# Side-chain changes in a minibinder against a Francisella outer membrane protein

The target was an outer membrane protein from Francisella.

Target sequence: MSKGGGTVVANLGYRFSESYAVEFVYQNFLVSQYNTTQVNNYFAGAAKYYYKINDYVTAYAAAGLGIGYTNINGIANQRNAPASYLATNNTWRGFAVFPVGVMFPIKYVDNLSLKVTYTYSISFSENSQNFVTSGLQYSF

Starting minibinder sequence: DPDPVYVEFDGDGGYYSGIAIIIALLIIAVALARKIKKLKKKGDEDDEDEIEMLIQFLQDVLQTLKDEYGVNVNIDV

Co-folded model of the target and the binder:
């Protein structure tokens, strides 16, 4: 995990059965390396599968495809940086995303769950990222 | 299931952790408000203690948003 960065993920989805959903995924993440700051905005569609382990825990996994826009801002003293950091790179890229996680219903509030997700993503240029995130799901 | 549309919001505790907490608290507040309104509309006298507990929880969430994050939100229930 990058220690000089962070991510947020926002999803809007439709669960059409106990087991299956589709969702639109937005992810922003920031990486600081080689005296540069890389800001990424990812937009994806994903298919998601749920597996209810018991009344307290539901696991899920998803696979999606999308596009991302990357901005790199930096200073030239990173000449030993990988080639992907040396080019001016305000470009769109394709990527695949593979989130897996667990969610826990909050018993005091209907339709609200706490979730923890591990996400593996890989860009068309074969750069990969992984994240562990926590958050909420709310159904309406 | 009658509630098939969902929203999710997640963060990793990095640079965006403040915004992530604000959005999480807003989601919780909306969920609480909707449950309070649902229980009030049902009109079951056995739910009065739960309603009062949920109202207190909602007020605590709104107060946290105001005090810790400078976010002023009013939600009528």
């Amino acid at each position: 995990m990058s220690k000089g960065g962070g991510t947020v993920v926002a999803n809007l989805g439709y669960r059409f059965s106990e087991s299956y959903a589709v969702e639109f995924v937005y992810q922003n993440f920031l990486v600081s390396q080689y005296n540069t700051t890389q800001v990424n905005n990812y937009f994806a569609g994903a298919a998601k599968y749920y597996y209810k382990i018991n009344d307290y825990v539901t696991a899920y996994a998803a696979a999606g495809l999308g596009i991302g826009y990357t901005n790199i801002n930096g200073i030239a003293n990173q000449r030993n940086a990988p080639a992907s950091y040396l080019a001016t790179n305000n470009t769109w890229r394709g990527f695949a995303v593979f989130p897996v996680g667990v969610m826990f219903p909050i018993k005091y509030v209907d339709n609200l769950s706490l979730k923890v997700t591990y996400t593996y993503s890989i860009s068309f240029s074969e750069n990969s990222q992984n994240f562990v995130t926590s958050g909420l799901q709310y159904s309406f | 299931d009658p509630d098939p549309v969902y929203v999710e919001f997640d963060g990793d505790g990095g640079y965006y952790s403040g915004i992530a907490i604000i959005i999480a608290l807003l989601i919780i507040a909306v969920a609480l408000a909707r449950k309070i309104k649902k229980l009030k509309k049902k009109g079951d006298e056995d739910d009065e203690d739960e309603i009062e507990m949920l109202i207190q929880f909602l007020q605590d969430v709104l107060q946290t948003l105001k005090d810790e994050y400078g976010v002023n939100v009013n939600i009528d229930v």

All structures and effects on binding described here came from computational predictions of the complex, and none was measured.

## The binder strand and its flanking loops

The first variant combined V7F, E8H and D12S, and computed binding went down sharply. In the starting design, binder V7 lay against target F140, binder E8 formed salt bridges with target K48 and K115, and binder D12 hydrogen-bonded to the backbone of target T7. The variant could not be placed reliably on the target. Removing an acid from between two lysines was a plausible cost, but the three changes were not separated.

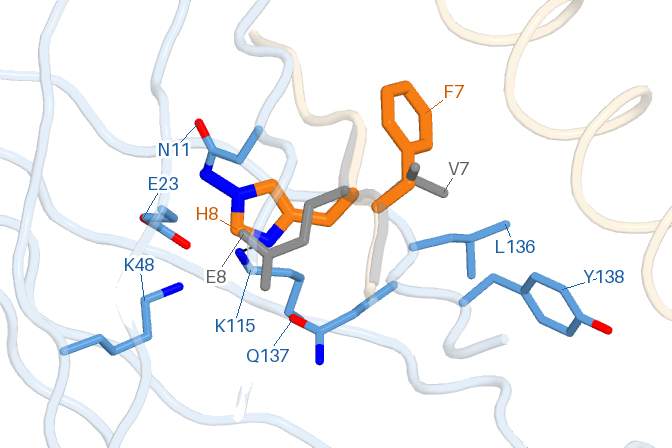
Binder changes E8H and V7F, with old side chains in gray, new ones in orange, and target residues including K48, K115 and Y138 in blue. These views use one predicted model apiece and draw its polar contacts as dashes; the discussion ignores those that don't recur across predictions.

P4Y, D10S and Y16G together also sent computed binding far down. Binder P4 had rested on target Y14, binder D10 had paired with target K115, and binder Y16 had covered target G6, T7, V8 and L30 while hydrogen-bonding to N28. No dependable binding geometry emerged, so the lost charge and the lost aromatic ring remained only candidate explanations.

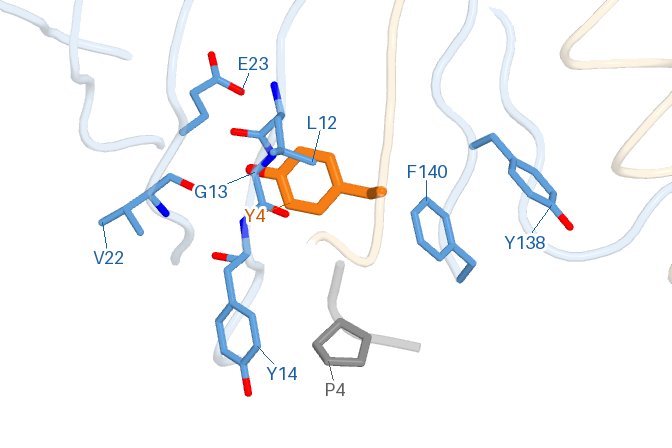
P4Y, with the variant laid onto the earlier design's pose, near target G13, Y14 and F140.

With V7S and Y16H, computed binding went down. Binder S7 kept the backbone hydrogen bond to target Y138 but no longer reached F140. Binder H16 retained target V8 and the hydrogen bond to N28, while giving up the rest of the tyrosine's footprint. Both changes reduced packing, and either could have been responsible.

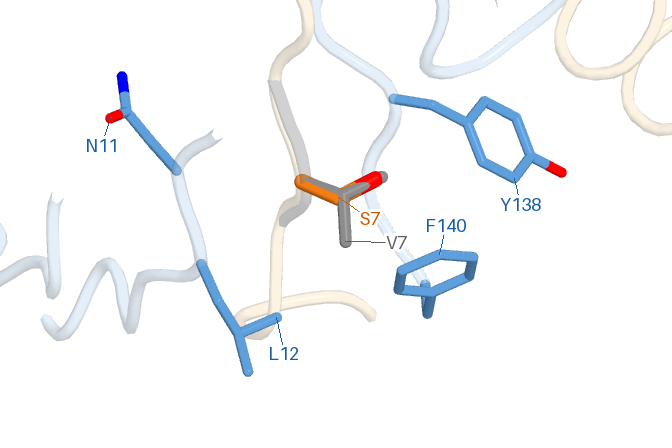
V7S beside target L12, Y138 and F140.

Pairing D10N with Y16N lowered computed binding. The neutral amide of binder N10 could not form the salt bridge to target K115, although the residue hydrogen-bonded to the backbone of target G135. Binder N16 made no lasting contact. Neighbouring binder Y15 picked up target G6, V8 and N28, apparently without making up for these losses.

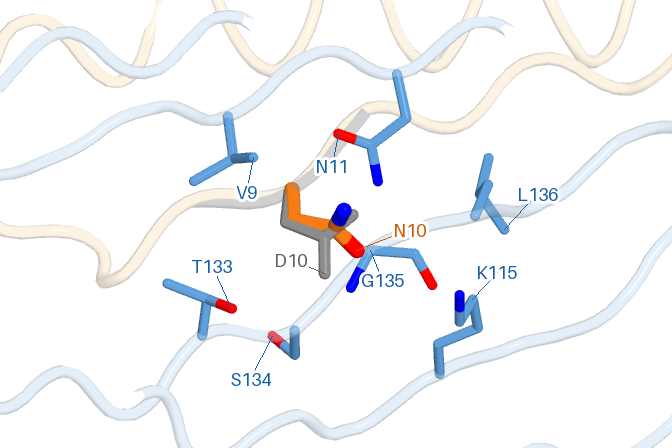
D10N among target V9, K115, T133 and G135.

The variant carrying D3L, Y16E and K35R showed a large fall in computed binding. Binder L3 stayed against target S139 and F140 but lost the hydrogen bond to N111. Binder R35 preserved the salt bridge to target D110, though not the hydrogen bond to the Y108 backbone. Binder E16 did not settle on the target, perhaps because a charged, flexible side chain suited the largely nonpolar patch poorly.

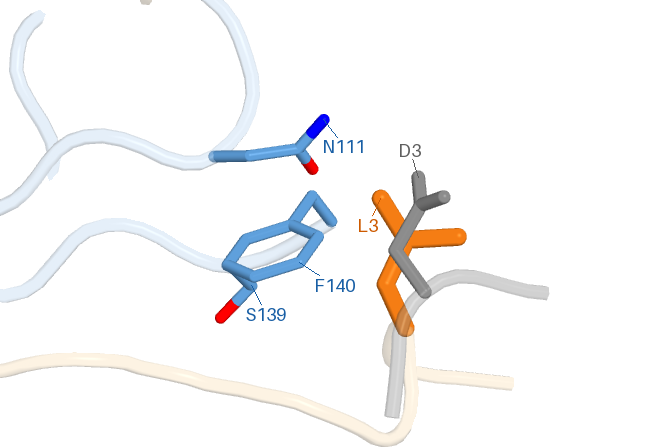
D3L next to target N111, S139 and F140.

Y15F alone left computed binding essentially unchanged, and the starting design remained the current lead. Binder F15 kept the backbone hydrogen bond to target G5 and the contact with L30, while losing the packing against G4 and G5. The tyrosine hydroxyl therefore seemed dispensable at this position.

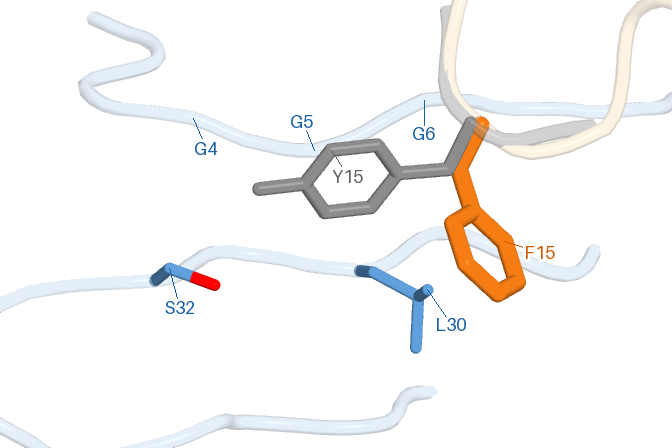
Y15F near target G4, G5 and L30.

When Y6H, D10W and Y15N were combined, computed binding dropped steeply. Binder Y6 had spanned a broad surface including target G13, R15, Q137 and S139, and had hydrogen-bonded to E23. The changes shrank that ring, put a bulky neutral residue in place of the acid facing target K115, and removed the ring lying on target L30. The predicted complex was too uncertain to show which mattered most.

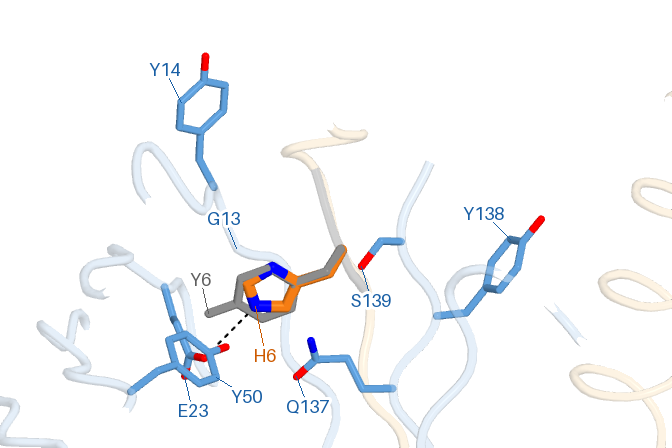
Y6H with target G13, E23, Q137 and S139.

V7I with Y15T raised computed binding, and this variant became the current lead. Like the valine, binder I7 bonded to the backbone of target Y138 and touched F140. Binder T15 held on to target G5 and L30 and added a side-chain hydrogen bond to the G5 backbone. That bond or the slightly larger hydrophobic side chain at binder position 7 may have helped, but neither change was tested alone.

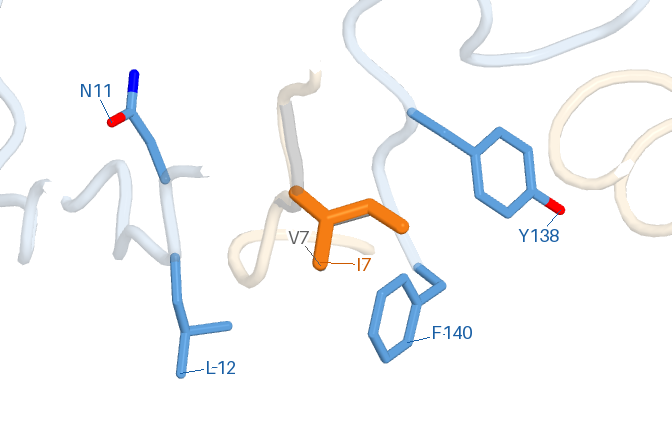
V7I alongside target L12, Y138 and F140.

Adding D12S and D76N to the current lead drove computed binding far down. Binder S12 kept its main-chain pairing with target T7 and touched T133, but lost the aspartate's packing on G6 and T7 and its side-chain bond to the T7 backbone. Binder T15 also lost its hydrogen bonds to target G5. Because binder position 76 had no stable target contact before or after, a loosened loop around position 12 was the likelier cause.

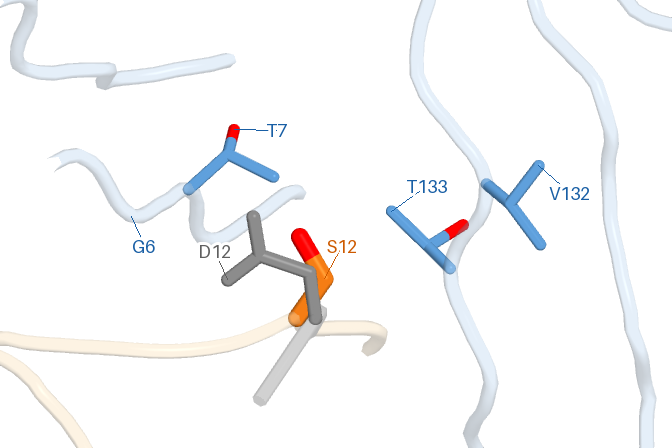
D12S near target G6, T7 and T133.

## The binder helix and the adjoining strand

Y6T, D12H and I28W brought computed binding down by a wide margin. Binder T6 retained only the backbone bond to target G13, losing the broad aromatic packing and the hydrogen bond to E23. Binder H12 turned its side-chain contacts from target G6 and T7 to V132 and T133. On the helix, binder W28 met target I106 and L112, whereas isoleucine had met L136. The new contacts apparently did not replace the old ones.

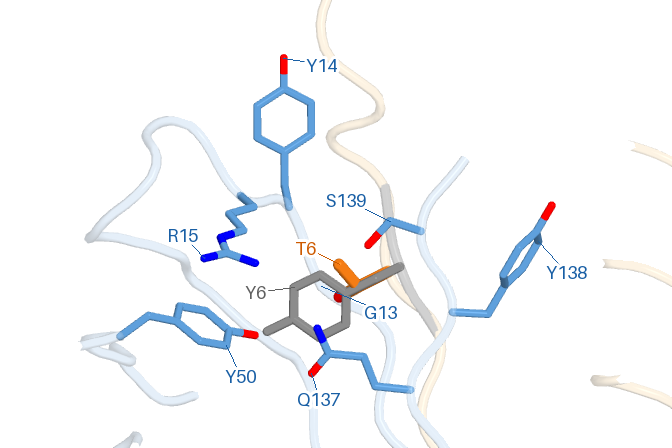
Y6T among target G13, R15, Q137 and S139.

Three helix changes, A20L, L32F and R34I, lowered computed binding greatly. Binder L20 made fuller contact with target V8 than alanine had, and binder F32 stayed on target V109. Binder I34, however, only grazed target Y138, which the arginine had both packed against and hydrogen-bonded. Binder D10 also lost its bond to target T133. The weakened contact with target Y138 was the most visible loss, although the added bulk at the other two positions could have contributed.

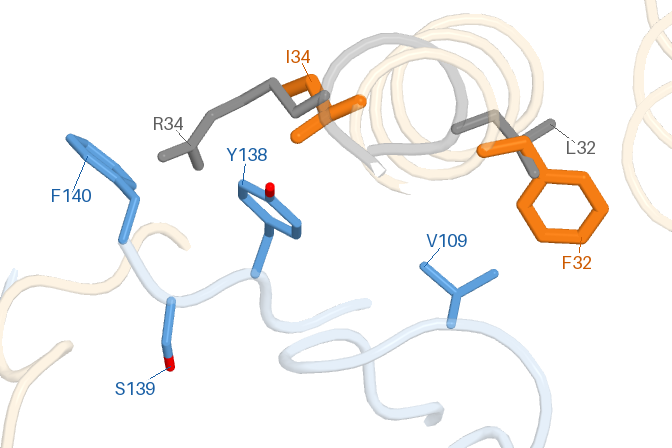
R34I and L32F beside target V109 and Y138.

## The strand and loop near target V8 and K115

With I7V, G11A and T15Y, computed binding stayed about level, and the current lead was kept. Binder V7 and Y15 resumed their original contacts, binder A11 kept glycine's backbone bond to target S134, and binder D10 lost its bond to target T133. This variant amounted to the starting design plus G11A. Its matching the current lead suggested some benefit from alanine, though the contacts did not explain one.

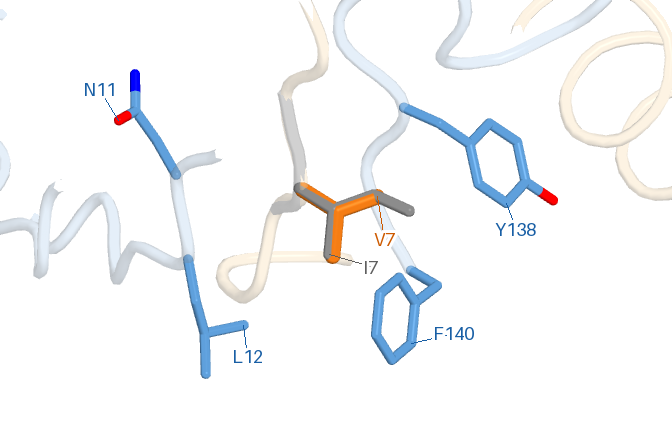
I7V near target L12, Y138 and F140.

D10E by itself made no appreciable difference to computed binding and was not retained. The longer acid preserved the salt bridge to target K115 and the hydrogen bond to T133, and it added packing on target T133 and a hydrogen bond to T117. Either acid seemed to serve here, and the extra contacts alone brought no clear gain.

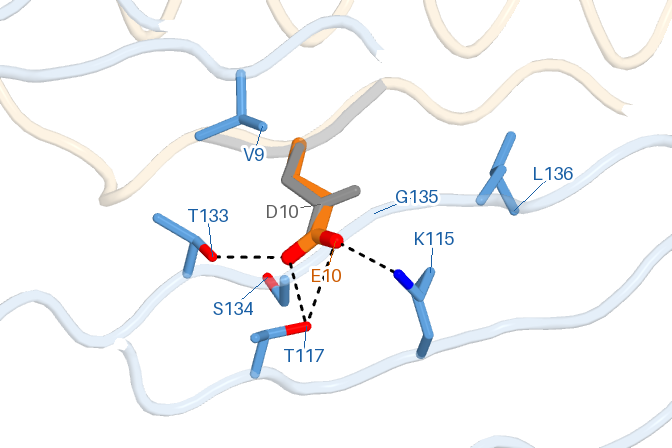
D10E with target K115, T117 and T133.

When D10E was combined with G11A and T15Y, computed binding went up, and all three changes joined I7 in the current lead. Binder E10 again reached target K115, T117 and T133, while binder A11 now touched target V8. Binder Y15 lay against target G5 and L30, and binder F9 lost contact with target A10. Each change had already appeared in a neutral variant, so the gain probably depended on the combination, perhaps with binder I7 contributing.

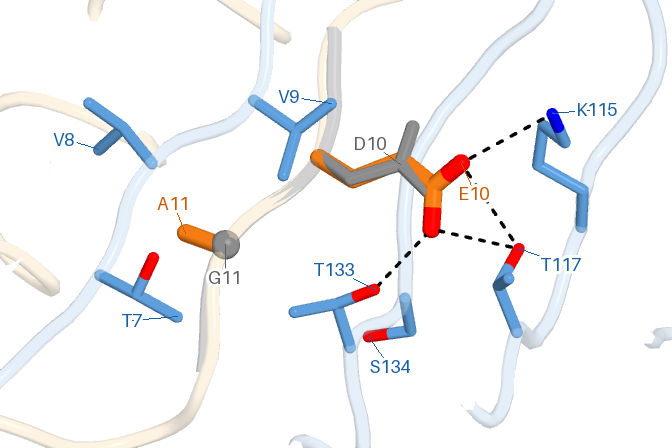
D10E and G11A among target V8, K115, T117 and T133.

E10D, A11D and Y16P moved computed binding down. Binder D10 kept the salt bridge to target K115 but no longer reached T117, and binder D11 placed a charge against the nonpolar target V8. Binder P16 made no persistent contact, while binder Y15 lost its backbone bond to target G5. Proline may have reshaped the loop as well as removing the aromatic ring, but its effect was not isolated.

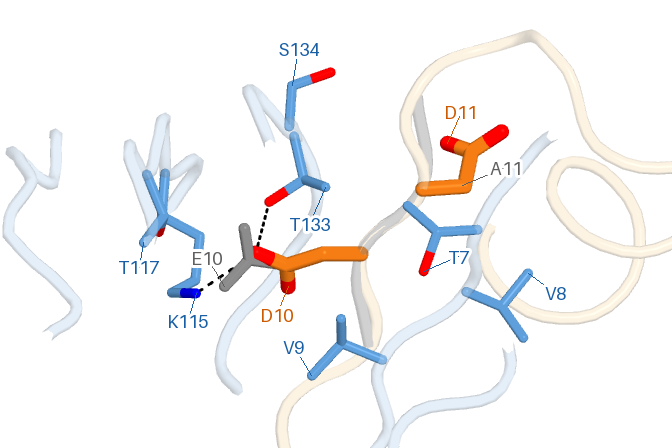
E10D and A11D near target V8, K115 and T117.

## The binder helix at the target loop around D110

The single change K35Q sent computed binding up and was carried forward. Binder K35 had formed a salt bridge with target D110 and a hydrogen bond to the Y108 backbone. Glutamine instead lay against target V109 and D110 and bonded to the D110 backbone. Binder K38 regained a salt bridge with target D110, while binder L32 lost contact with target V109. A neutral amide may have fitted this loop while leaving its acid free for the nearby lysine.

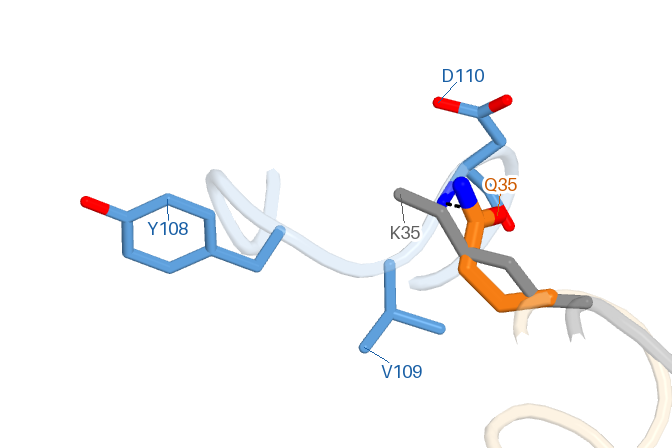
K35Q beside target Y108, V109 and D110.

## The whole interface

The K35Q variant was the best design overall. It differed from the start by V7I, D10E, G11A and K35Q, and its computed binding was far higher.

Final sequence: DPDPVYIEFEADGGYYSGIAIIIALLIIAVALARQIKKLKKKGDEDDEDEIEMLIQFLQDVLQTLKDEYGVNVNIDV

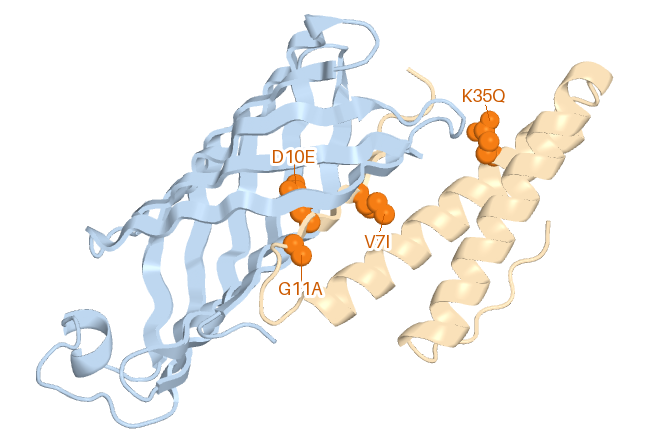
The final complex, with the target in pale blue, the binder in pale orange and the side chains that differ from the start as orange spheres.

The predictions favored a binder strand, positions 5 to 11, whose backbone paired with target strands on both sides, along V9 to G13 and S134 to F140. Its preferred side chains were a tyrosine at 6, an aliphatic residue such as isoleucine at 7, acids at 8 and 10 facing the target's lysines, and a small nonpolar alanine at 11. In the following binder loop they favored D12 and Y16, whereas position 15 accepted tyrosine, phenylalanine or threonine. On the binder helix they favored I28 against target L136, R34 against target Y138, and a neutral Q35 with a basic K38 at target D110.

The predictions disfavored variants that removed the binder's acids at 8, 10 or 12, replaced its tyrosines at 6 or 16, or gave up R34. Those changes always came with others, so they mark positions to treat cautiously, with their individual costs unresolved.